Engineer: An isoleucine on a beta strand marks our site on CcmA, a bacterial protein involved in cell shape determination.

The target is: MFNKDEKIKIKDAETIIGPSVKVKGEFNGQGDIIIEGIFEGTLKTANALYVGDKAKVKADIEAKDARVGGEIIGNLKLRGYLEIGPVAKIFGDIEATSLSVAQGAIINGDIKMSHEKQPAAKNGKADETNE

The starting 93-residue minibinder is: SALARARRLAARLPPDTEPGAALARRIGPDRWQVFVTVAEARPSPEEIRESAREAIEWLEERLGRRYRLLSAGPLTFPGANPVVEVLLRREPQ

Analyst: That isoleucine is target I16. All structures and outcomes here are computed, and none is confirmed by experiment. Each binder mutant is compared with the parent, the best design so far.

Engineer: Is A24→V, in the binder's first strand, a gain-of-affinity mutation?

Analyst: No, predicted affinity falls. Valine generally suits strands, but neither design is placed reliably on the target, so contacts cannot explain this.

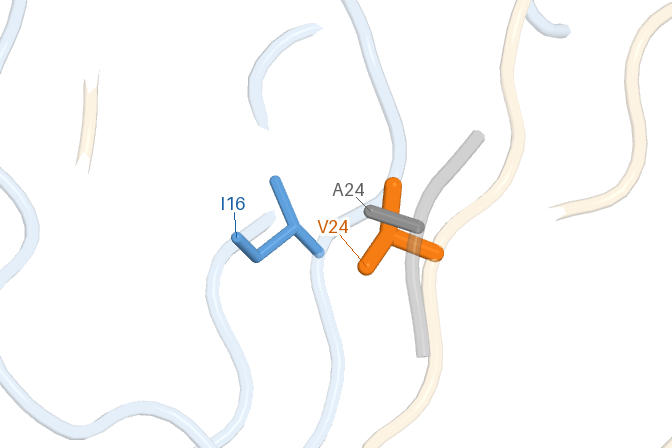
A24→V near target I16, with the old side chain gray, the new one orange and target residues blue. Dashes in these pictures mark polar contacts in a single prediction; some don't hold up in repeat predictions, and the text doesn't count them.

Engineer: True or false: A24→N + W32→N, in the first and second strands, binds about as well as the parent?

Analyst: False; it is predicted to bind worse. Two nonpolar side chains become polar, but the binding geometry remains uncertain and their effects cannot be separated.

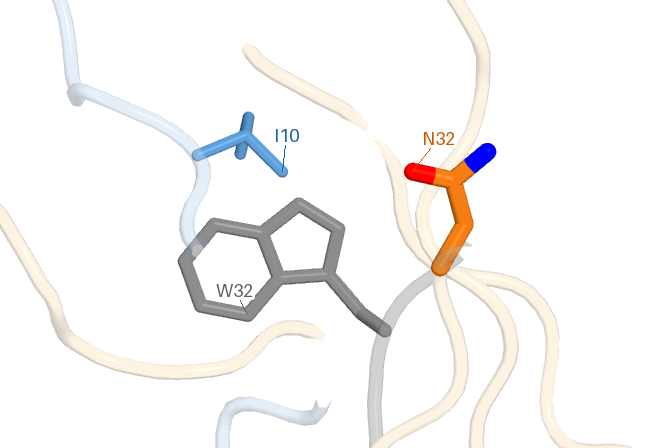
W32→N near target I10, with the old binder laid onto the new pose.

Engineer: Does A22→L, in the first strand, make a weaker binder?

Analyst: A stronger one, the prediction says, and it becomes the parent. The complex now has a credible arrangement, with a backbone hydrogen bond between binder L22 and target G18. Alanine could make that bond too, so leucine may help by steadying the strand.

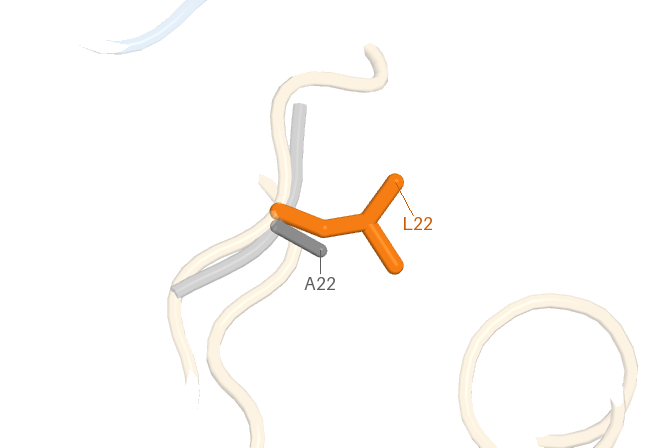
A22→L, with no target residue close enough to draw.

Engineer: After R62→F, in the second helix, how well does it bind?

Analyst: Less well, by prediction. Binder R62 rests against target I16 and forms a salt bridge with target E36. Phenylalanine cannot supply that charge, which may be why the mutant's placement becomes uncertain.

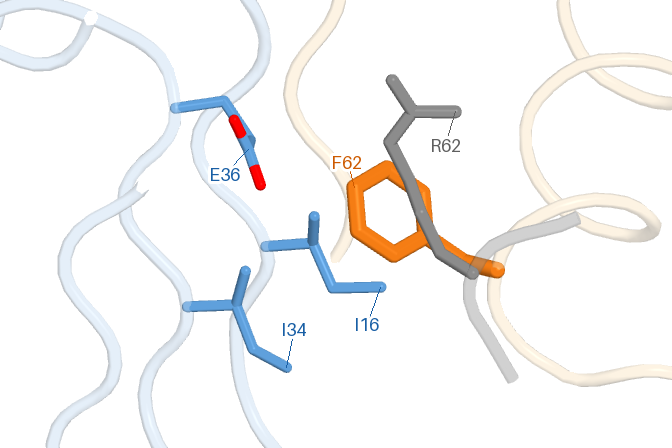
R62→F with target I16, I34 and E36.

Engineer: Does neighboring L63→V weaken the interaction?

Analyst: Yes, the modelled interaction weakens. Binder L63 touches target I16, whereas the mutant has no dependable docking. The shorter valine may fail to reach that hydrophobic partner.

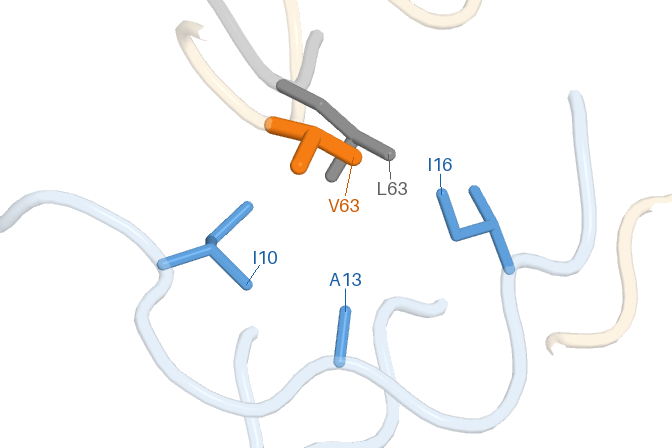
L63→V with target I10, A13 and I16.

Engineer: Could E18→H + A24→W boost binding?

Analyst: No, predicted binding drops sharply, and the pose becomes unreliable. In the parent, loop residue E18 hydrogen-bonds to target S20, while A24 lies against target I16 and pairs with its backbone. Tryptophan may crowd that pairing, though the loop mutation could also contribute.

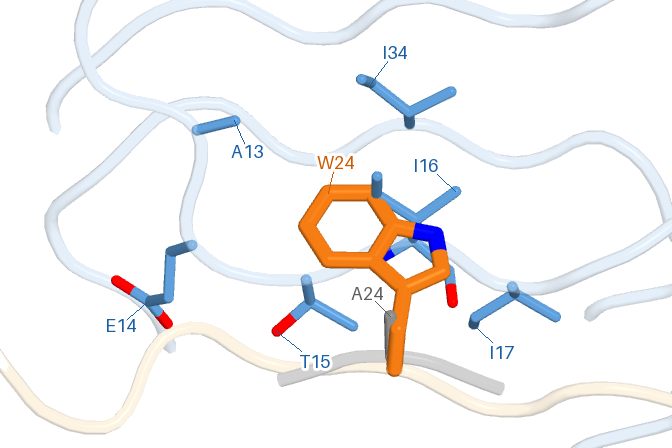
A24→W laid onto the earlier design's pose, with target residues including T15, I16 and I17.

Engineer: Does L23→K, in the first strand, gain affinity?

Analyst: No, computed affinity is far lower. Binder L23 nestles against target I17, and the mutant has no trustworthy placement. Burying a charge at that nonpolar contact is probably costly.

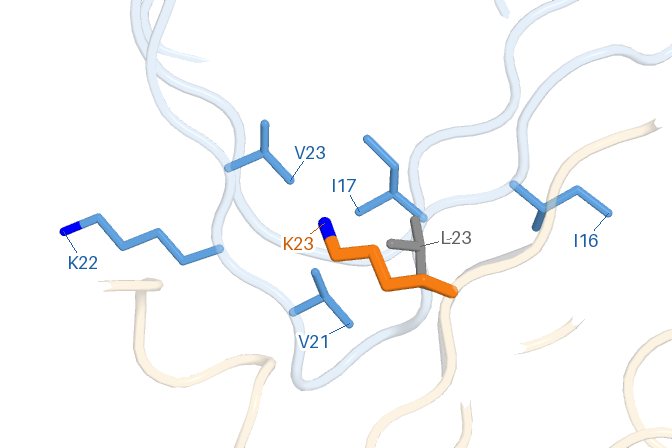
L23→K laid onto the earlier design's pose, with target residues including I17, V21 and V23.

Engineer: Claim: L23→S + R25→A, both in that strand, binds about as well as the parent. True or false?

Analyst: False; it is expected to bind far worse. Besides L23 meeting target I17, the parent has R25 hydrogen-bonding to target T15 and leaning on target F27. Shortening both may strip away too much contact surface, and the mutant's position is unresolved.

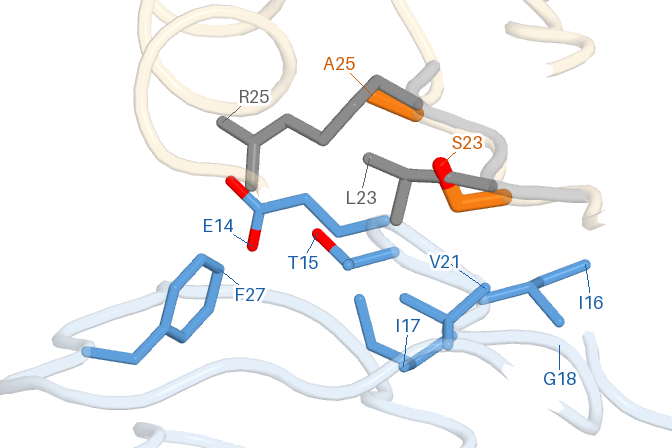
L23→S + R25→A with target residues including T15, I17 and F27.

Engineer: Is the binder weaker with Q33→V, in the second strand?

Analyst: No, it is predicted to be far stronger, and this becomes the parent. Neither residue touches the target consistently, so contacts do not explain the gain. Valine's preference for strands may stabilize the binder's own sheet.

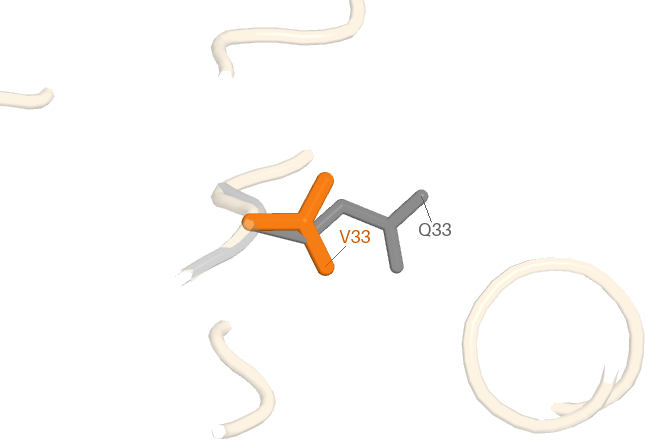
Q33→V, with no target residue within drawing distance.

Engineer: After R25→N + W58→F, how well does it bind?

Analyst: Better, according to the prediction, so both carry forward. Binder N25 keeps the hydrogen bond to target T15 but gives up arginine's contact with target F27 and salt bridge with target E14. Binder R5 now pairs with that glutamate instead. In the second helix, F58 covers target I16 and G18 as tryptophan does. Neither mutation can take sole credit.

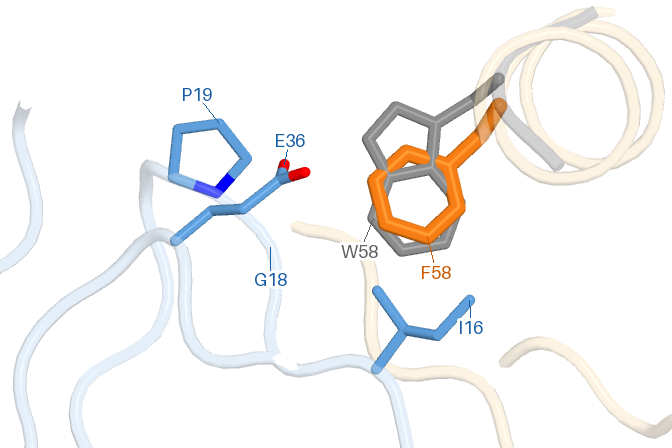
W58→F with target I16, G18, P19 and E36.

Engineer: Does A21→W, in the first strand, weaken the interaction?

Analyst: Yes, the computed interaction is much weaker. Either side chain meets target S20 and V21. Binder A24 gains contact with target I16, but binder R12 loses its hydrogen bond to the backbone of target K24, suggesting that the added bulk shifts the binder.

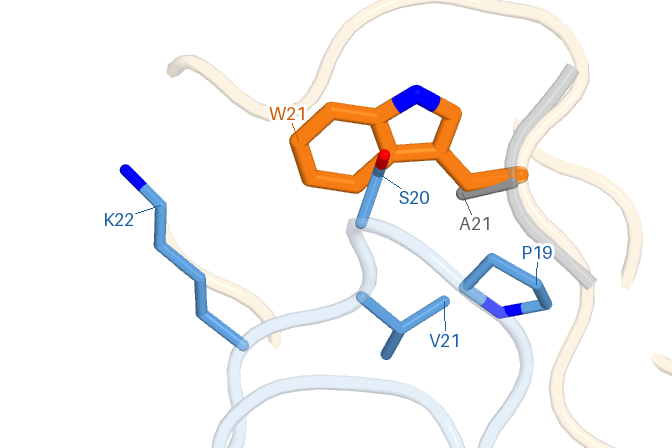
A21→W with target P19, S20, V21 and K22.

Engineer: Could N25→V + R26→A + L63→I strengthen binding?

Analyst: No, expected binding falls steeply. Binder V25 loses the hydrogen bond to target T15 and only grazes it. Binder A26 keeps backbone pairing with target E14 but loses the salt bridge to target D12 and the hydrogen bond to target A13. Binder I63 still meets target I16. The lost polar contacts may matter, but this mutant cannot apportion blame.

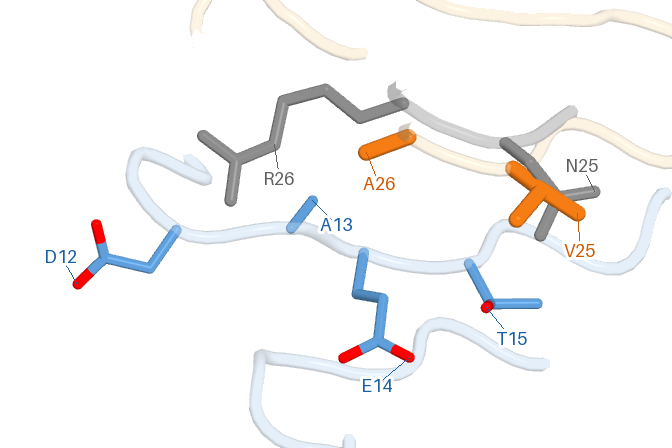
N25→V + R26→A with target D12, A13, E14 and T15.

Engineer: Is P14→D, in a loop, a gain-of-affinity mutation?

Analyst: No, predicted affinity is about unchanged, and the parent stays. Both residues touch target K22, and binder D14 and T17 add hydrogen bonds to its backbone. Losing proline's rigidity may offset those bonds.

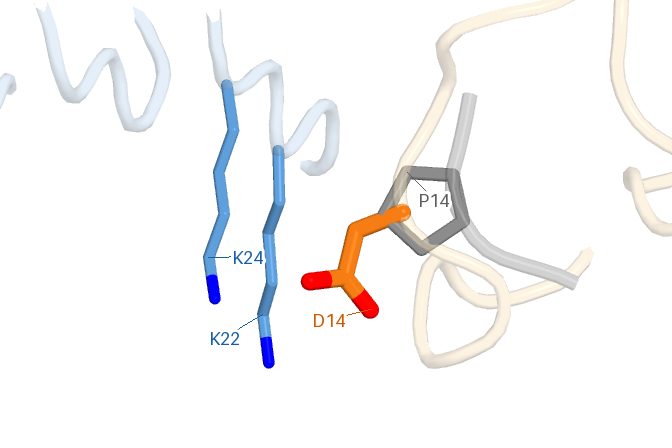
P14→D with target K22 and K24.

Engineer: True or false: the R26→V mutant and the parent bind about equally?

Analyst: True, as modelled, so R26 stays. Valine gives up the bonds to target D12 and A13, but keeps backbone pairing with target E14 and lies against it. The salt bridge thus seems dispensable, at least when a strand-friendly residue takes over.

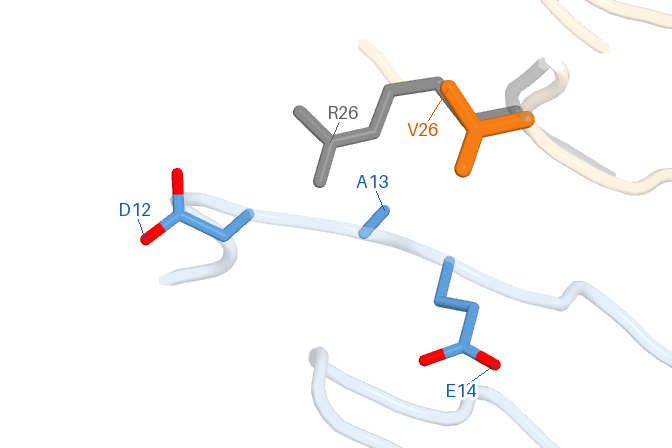
R26→V with target D12, A13 and E14.

Engineer: Would L22→W make this a weaker binder?

Analyst: Yes, far weaker in the prediction. Tryptophan retains the backbone bond to target G18 and adds packing against target I16, G18 and P19. However, binder F58 loses target I16 and G18, and binder R62 loses target I16. The large ring appears to displace the second helix.

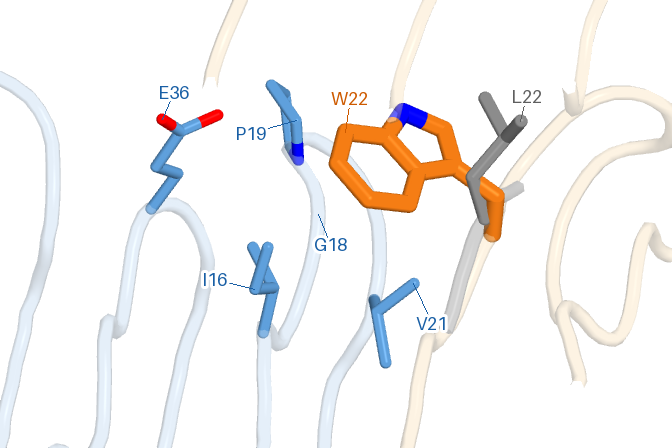
L22→W with target residues including I16, G18 and P19.

Engineer: After E18→P + L75→V + N81→P, how well does it bind?

Analyst: Predicted binding improves, and all three carry forward. Binder P18 settles against target S20, which the parent's glutamate only brushes. Binder positions 75, in the third strand, and 81, in a loop, make no lasting target contact before or after. The prolines may stiffen their loops, but no mutation's share is isolated.

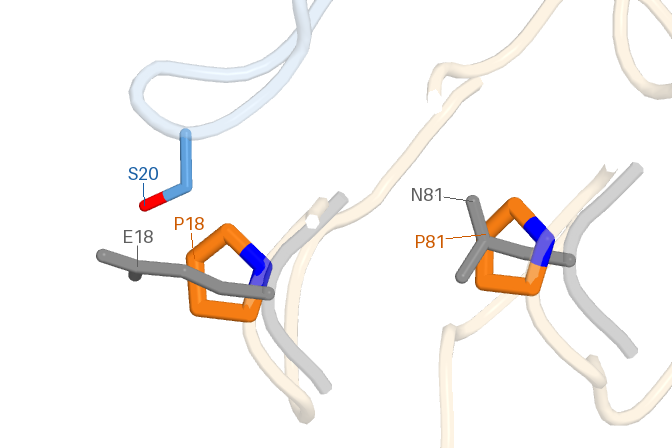
E18→P + N81→P, with target S20.

Engineer: Does A21→Q weaken the interaction?

Analyst: Yes, it is computed to weaken. Glutamine reaches target V21 as well as S20, which alanine already touches, but binder P18 loses its contact with that serine. As with tryptophan here, a larger side chain seems to cost a contact elsewhere.

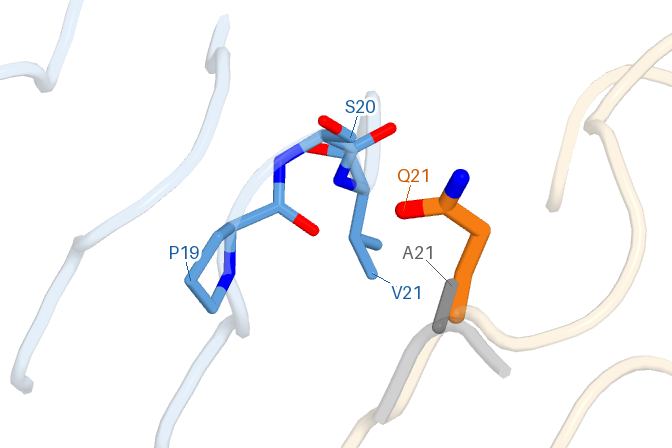
A21→Q with target P19, S20 and V21.

Engineer: Which design is best overall?

Analyst: The one carrying E18→P + A22→L + R25→N + Q33→V + W58→F + L75→V + N81→P. It has a confidently modelled interface and is predicted to bind far better than the start.

Its sequence is: SALARARRLAARLPPDTPPGALLANRIGPDRWVVFVTVAEARPSPEEIRESAREAIEFLEERLGRRYRLLSAGPVTFPGAPPVVEVLLRREPQ

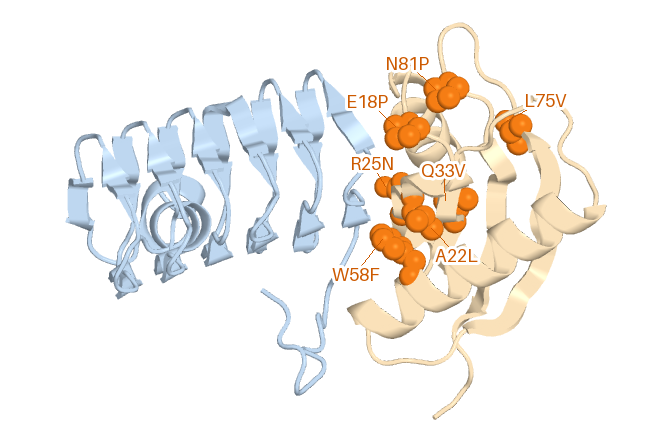
The whole final complex, with the target pale blue, the binder pale orange and side chains that differ from the start as orange spheres.

Engineer: What does this target want from a binder?

Analyst: The predictions favor a strand that pairs with the target's own, joining the backbones of binder positions 22, 24 and 26 to target G18, I16 and E14. Along that binder strand they favor small alanines at 21 and 24, leucine at 22, and another leucine at 23 against target I17. The preferred designs keep a hydrogen bond from binder position 25 to target T15, while 26 accepts arginine or valine.

Around target I16 they favor a largely hydrophobic cover of binder W32, F58, L63 and R62, the last also pairing with target E36. Binder R5 and R12 add polar contacts, and valine is favored at binder position 33 despite having no steady target contact.

They argue against bulk at binder positions 21 and 24, tryptophan at 22, lysine at 23, phenylalanine at 62 and a shorter side chain at 63. A new contact is a poor trade when it dislodges those already in place.